Scientist: The target is a PadR family transcriptional regulator from Streptomyces sp. NBC_01455, possibly just one domain of it.

Target sequence: MTNIRLTKPTIAVLEALLAATAEAPAWGLSICRDADLGPGTVYPILDRLAERGWVTSREETGPHPGRPPRRFYELTGAGRQQVKSALQVRRTRRFGMGLAGGAS

Starting nanobody, numbered sequentially: QVQLVESGGRLVQTGGSLRLSCAASGDNLTSYFMGWFRQAPGKEREFVAAIIWKDGKIYYADSVAGRFTISRDNAKNTVALQMNSLKPEDTAIYYCAALAKDPSGRYSDYWGQGTQVTVSS

Modelled complex:
Amino acid sequence: MTNIRLTKPTIAVLEALLAATAEAPAWGLSICRDADLGPGTVYPILDRLAERGWVTSREETGPHPGRPPRRFYELTGAGRQQVKSALQVRRTRRFGMGLAGGAS
Amino acid sequence: QVQLVESGGRLVQTGGSLRLSCAASGDNLTSYFMGWFRQAPGKEREFVAAIIWKDGKIYYADSVAGRFTISRDNAKNTVALQMNSLKPEDTAIYYCAALAKDPSGRYSDYWGQGTQVTVSS
């Protein structure tokens, strides 16, 4: 099932997730900053991505004095493949080198 | 060091109104945003409202849009949340939060201790 629309906000969130590393993991507010979007836009996108199995999350372990634990988000292995394929098809369709991918 | 202090949470009846305040302090604060999150018992913390400090853009969660109003006072470095038409599902601990640069120039999140809002039938 591939019915996630690649709106500009969704692409920005996906790019923030692609850039995250184990040493610099993405969490909700850092994604807002990196995508230049508000939490009212970012959190519903993360929920939809998680519902489709493209994203998973984990709660921060270890010390976090003076704040609640962060929730870290990352693309699943399947999600990374879907995102890279969808972005490649979108870029290829713009330049007339389309593949028969069927993604929007 | 940024410190956030919430105030104003209390028991109110359904349909009532309540105003929360959050004061932020700290030398050389460079905020990206300030706003409010809430956590009901047994649920994950959820976004409520925020102001992007640079341009004043305001965001609300769908569940509170039209009922809650966030505002800021730049001179006092405070944000407030006016909550109208309160419902029992608004019952939660409300946290003030900010995303701001620390002295090293990295963004970090800062949170208050929370203030309890209880909406009774």

Colleague: Every structure and effect here is predicted; nothing comes from measurement.

Scientist: Do the binder substitutions Y32W, F33V and D109N together reduce its affinity for the target?

Colleague: Yes, predicted affinity falls sharply, and no reliable pose emerges. In CDR1, Y32 originally lies against the target's R33 and hydrogen-bonds to its D36, while F33 touches target L29 and P39. In CDR3, D109 forms a salt bridge with target R70. A hydroxyl, a ring and a charge vanish together, so the cause is unclear.

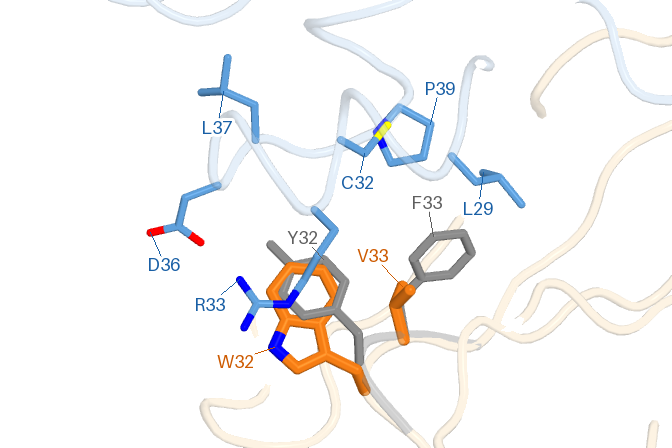
Y32W and F33V overlaid on the earlier pose near target L29, R33, D36 and P39, with old side chains gray, new ones orange and target residues blue. In every panel, a dashed line is a polar contact in that particular model; the text follows the consensus of the predictions, so the two can differ.

Scientist: Tell me whether F33R, Y59G and Y107R affect binding.

Colleague: They seem to: predicted binding weakens greatly, with no dependable pose. Three aromatic contacts are at stake: F33's, CDR2 Y59's with target G38, and CDR3 Y107's with target R33, which includes a hydrogen bond. The new arginines may suit neither nonpolar L29 nor positive R33.

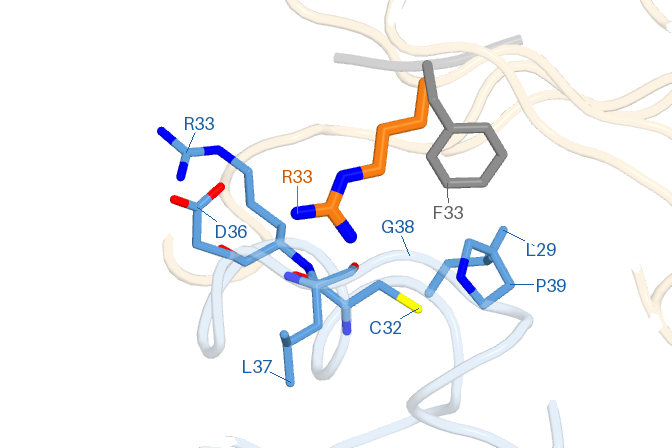
F33R overlaid on the earlier pose near target L29, R33 and P39.

Scientist: Where does the I58T variant land relative to the running best?

Colleague: On par, in the predictions. Neither side chain at this CDR2 position keeps contact with the target, which probably explains the indifference. The starting design stays.

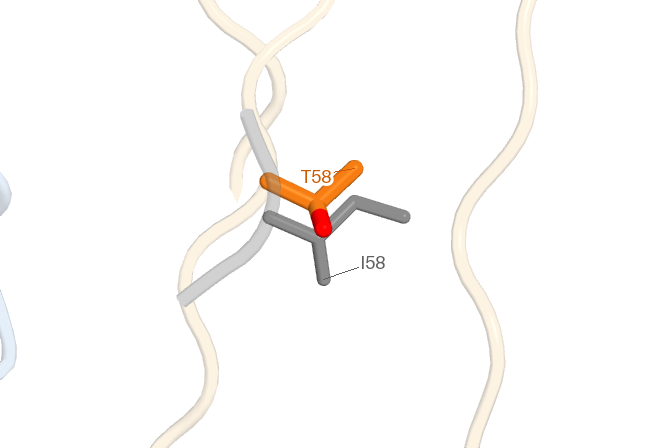
I58T, with no target residue close enough to draw.

Scientist: Do Y32W, Y59P and D109R reduce affinity?

Colleague: Yes, computed affinity drops steeply, and the pose becomes uncertain. Arginine at 109 would replace an attraction to target R70 with repulsion, and proline removes the ring resting on target G38. Either could matter, and tryptophan's share is unknown.

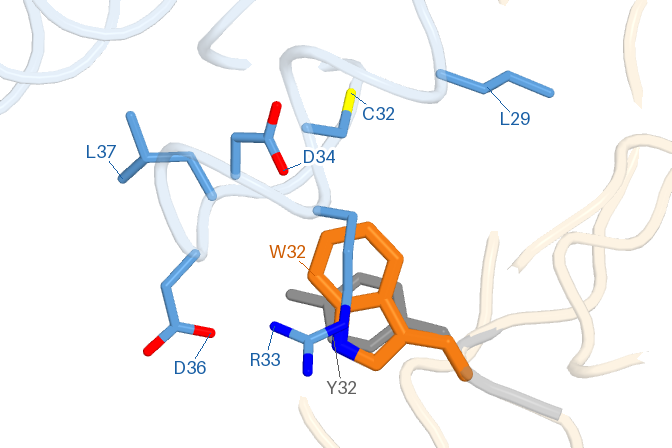
Y32W overlaid on the earlier pose near target C32, R33 and D36.

Scientist: Tell me whether A100R and Y107P, both in CDR3, affect binding.

Colleague: They don't appear to in the model, so neither is kept. Position 100 makes no lasting contact either way. Proline at 107 still touches target R33 without tyrosine's hydrogen bond, suggesting that bond is dispensable here. Elsewhere, binder D109 gains packing against target R70, and binder F33 loses target P39.

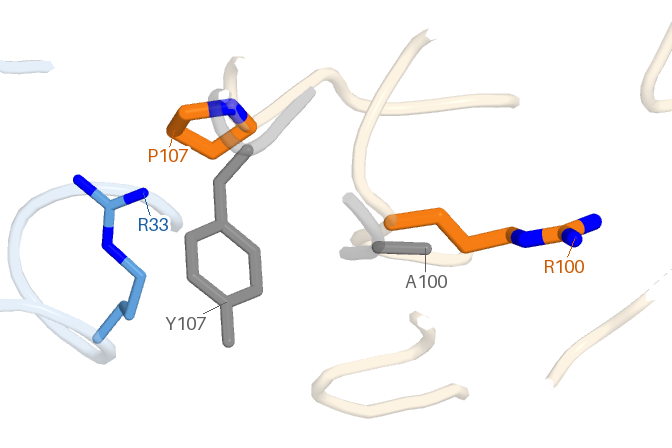
Y107P and A100R with target R33.

Scientist: Where does the variant with Y32H, Y59F and L99I land?

Colleague: Far below the running best, with no trustworthy predicted pose. L99, in CDR3, normally nestles against target L29 and R33, and isoleucine's branch nearer the backbone might spoil that fit. But both tyrosines change too, including the one bonded to target D36.

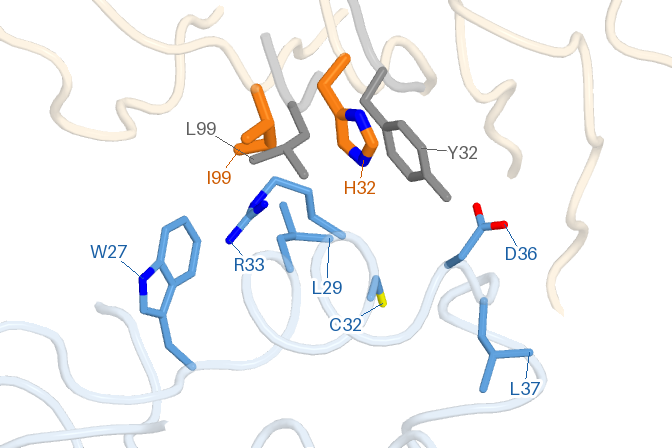
Y32H and L99I near target L29, R33 and D36.

Scientist: Do I52R and D55R, in CDR2, reduce affinity?

Colleague: No, they raise predicted affinity greatly, and this becomes the running best. Neither original residue holds a target contact. Now R52 forms a salt bridge with target D36, and binder F33 gains contact with target C32. R55 has no stable partner in this model. Offering D36 a positive charge plausibly helps, though the substitutions aren't tested apart.

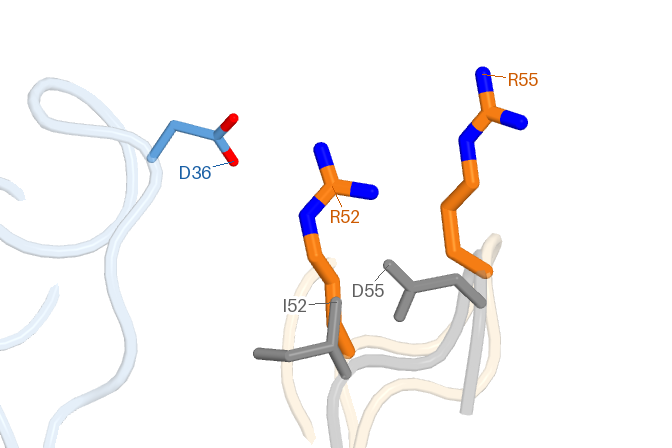
I52R and D55R with target D36.

Scientist: Tell me whether D109T affects binding.

Colleague: It seems to: modelled binding weakens drastically, leaving no convincing pose. In the running best, D109 touches target W27 and forms salt bridges with target R67 and R70. This single substitution shows the position matters, presumably because short, neutral threonine poorly suits such positive surroundings.

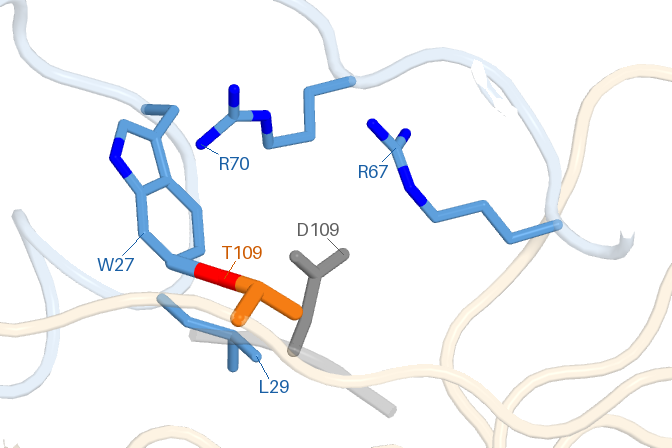
D109T near target W27, R67 and R70.

Scientist: Where does the variant with Y59I and Y107F land?

Colleague: Far below the running best, and the prediction settles on no pose. The tyrosines lie against target G38 and R33, respectively. A flat ring may cover glycine's exposed backbone better than isoleucine can, but the lost hydroxyl at 107 could also contribute.

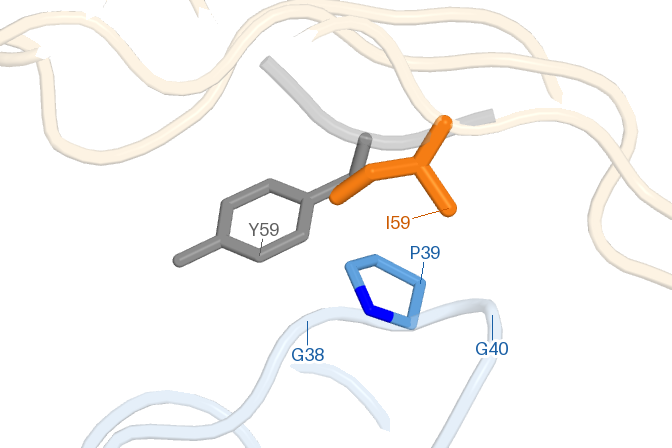
Y59I near target G38, P39 and G40.

Scientist: Do L99F and D109M reduce affinity?

Colleague: Yes, expected affinity falls heavily, without a reliable pose. L99 fits against target W27, L29 and R33, where phenylalanine may be too bulky. Methionine also removes the negative charge facing target R67 and R70.

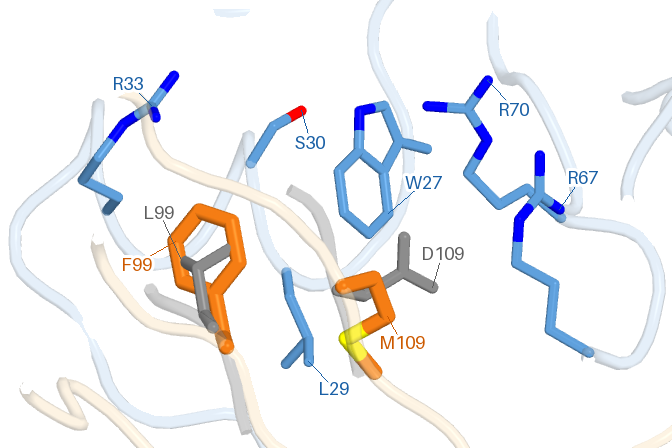
L99F and D109M near target W27, L29, R33, R67 and R70.

Scientist: Tell me whether D109E affects binding.

Colleague: It seems to: predicted binding improves, making this the running best. Glutamate gives up aspartate's salt bridges with target R67 and R70, but keeps touching target W27, reaches target L29 and hydrogen-bonds to the backbone of G28 and L29. Those two lie at the start of a helix, where free backbone NH groups welcome a carboxylate, so the extra reach probably helps. Binder F33, Y95 and L99 also gain contacts with target R33, P68 and S30, respectively.

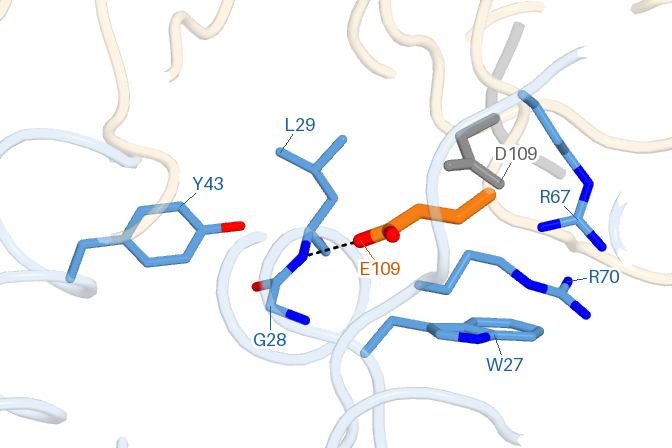
D109E near target W27, G28, L29, R67 and R70.

Scientist: Where does the variant with Y32W, Y107W and E109D land?

Colleague: Below the running best, by prediction. Both tryptophans keep contact with target R33, and W32 adds target C32 and D36. Aspartate regains the salt bridge to target R70 but loses the backbone hydrogen bonds. Binder F33 also loses target C32 and R33, and framework E44 loses its salt bridge to target R71. Given the previous round, shortening 109 is a likely contributor.

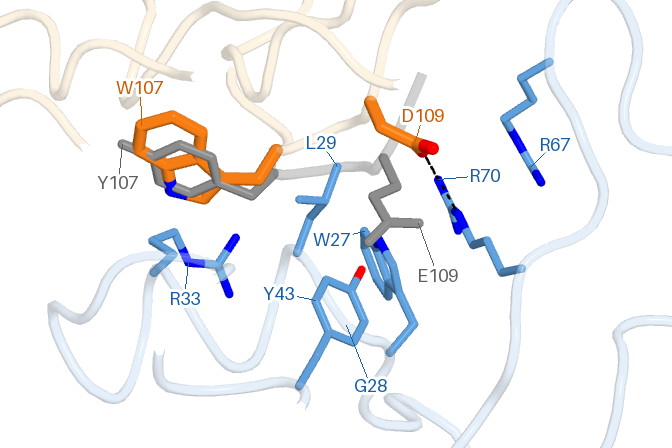
E109D and Y107W near target G28, L29, R33 and R70.

Scientist: Do N28T, Y32W and F33L, all in CDR1, reduce affinity?

Colleague: No, they raise computed affinity, and all three join the running best. Position 28 has no persistent target contact before or after. W32 covers target C32 as well as R33, while L33 touches target P39 instead of phenylalanine's L29, C32 and R33. Perhaps the smaller neighbor makes room for tryptophan, though no substitution can be credited alone. Y32W also appears in three poorer variants, so its companions evidently matter.

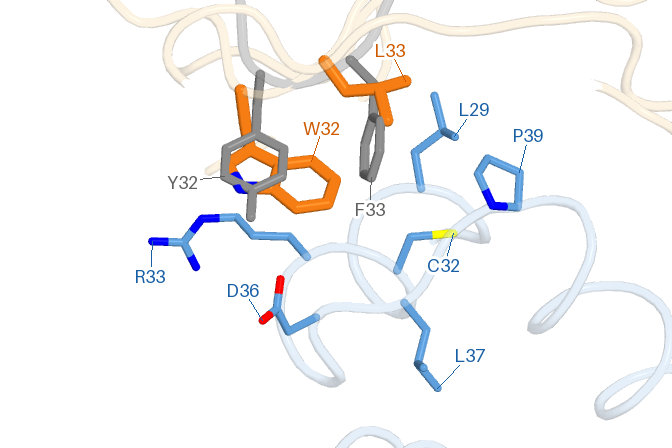
F33L and Y32W near target L29, C32, R33 and P39.

Scientist: Tell me whether W32I, L99I and Y107F affect binding.

Colleague: They seem to: predicted binding weakens severely, and no firm pose remains. All three original residues touch target R33, with W32 also covering target C32, and L99 target L29 and S30. Reshaping them together may undo the fit around that helix.

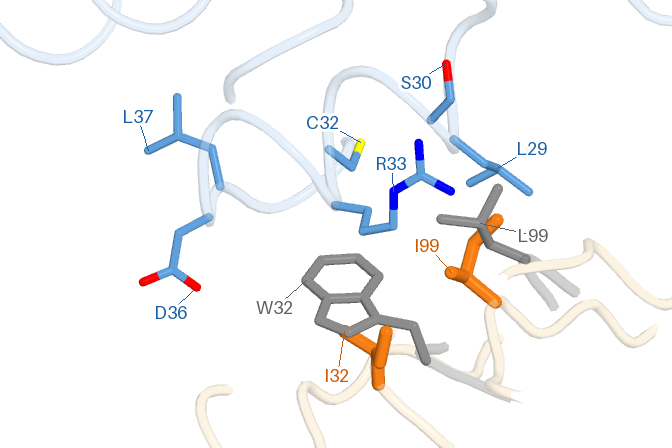
L99I and W32I near target L29, S30, C32 and R33.

Scientist: Where does the variant with W32F, A98W and S108V land?

Colleague: Far below the running best, with no credible computed pose. Phenylalanine shrinks the ring over target C32 and R33. In CDR3, A98 only grazes target L29, but tryptophan might still crowd it, and valine cannot reproduce the hydroxyl through which S108 may hydrogen-bond to target R70. Their effects can't be separated.

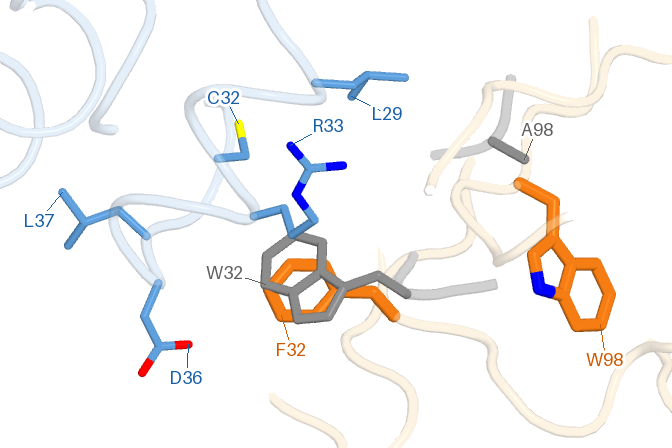
W32F and A98W near target L29, C32 and R33.

Scientist: Does Y107Q reduce affinity?

Colleague: Yes, predicted affinity falls sharply, and the pose is unresolved. Tyrosine rests against target R33, and flexible, polar glutamine may offer a poorer surface. Aromaticity isn't necessarily required, since proline keeps that contact in an earlier variant that fares about as well as its parent.

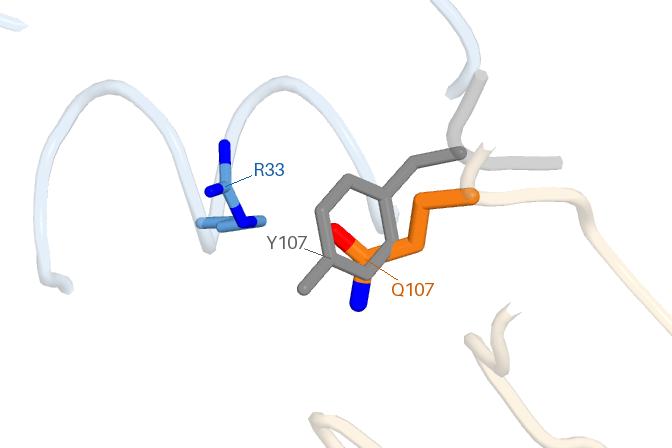
Y107Q overlaid on the earlier pose beside target R33.

Scientist: Which design is best overall?

Colleague: The one carrying N28T, Y32W, F33L, I52R, D55R and D109E. It has a confidently modelled interface and is predicted to bind far better than the start.

Final sequence: QVQLVESGGRLVQTGGSLRLSCAASGDTLTSWLMGWFRQAPGKEREFVAAIRWKRGKIYYADSVAGRFTISRDNAKNTVALQMNSLKPEDTAIYYCAALAKDPSGRYSEYWGQGTQVTVSS

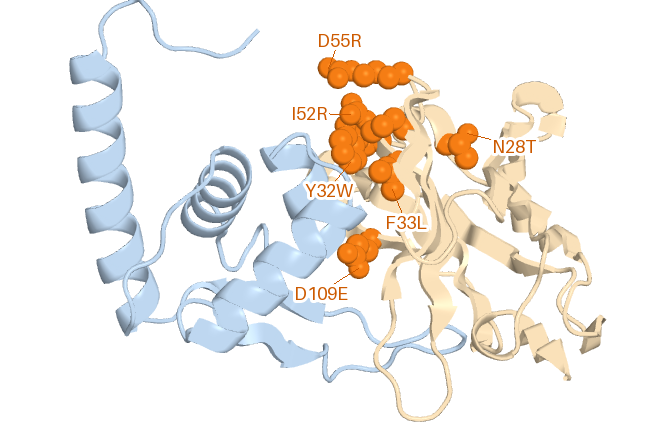
The whole final complex, with the target pale blue, the binder pale orange and side chains differing from the start as orange spheres.

Scientist: What does this target want from a binder?

Colleague: The predictions favor close packing around the target's L29 to R33 helix, supplied by binder W32, L99 and Y107. They favor positive charge near target D36, where both R52 and R55 form salt bridges in the final model. At binder 109, they favor glutamate, long enough to reach the backbone of target G28 and L29, with neighboring S108 hydrogen-bonding to target R70.

Binder L33, Y59 and framework F47 give nonpolar cover to the target's G38 to G40 stretch. Framework F37 meets target L29 and Y43, while framework R45, Y95 and W111 hold the target's R67 to R70 loop.

The clearest things to avoid are threonine at 109 and glutamine at 107, each predicted to be very damaging alone. Every variant replacing Y59 or L99, or putting another nonacidic residue at 109, also fares poorly, but always with other substitutions present, so those warnings are less certain.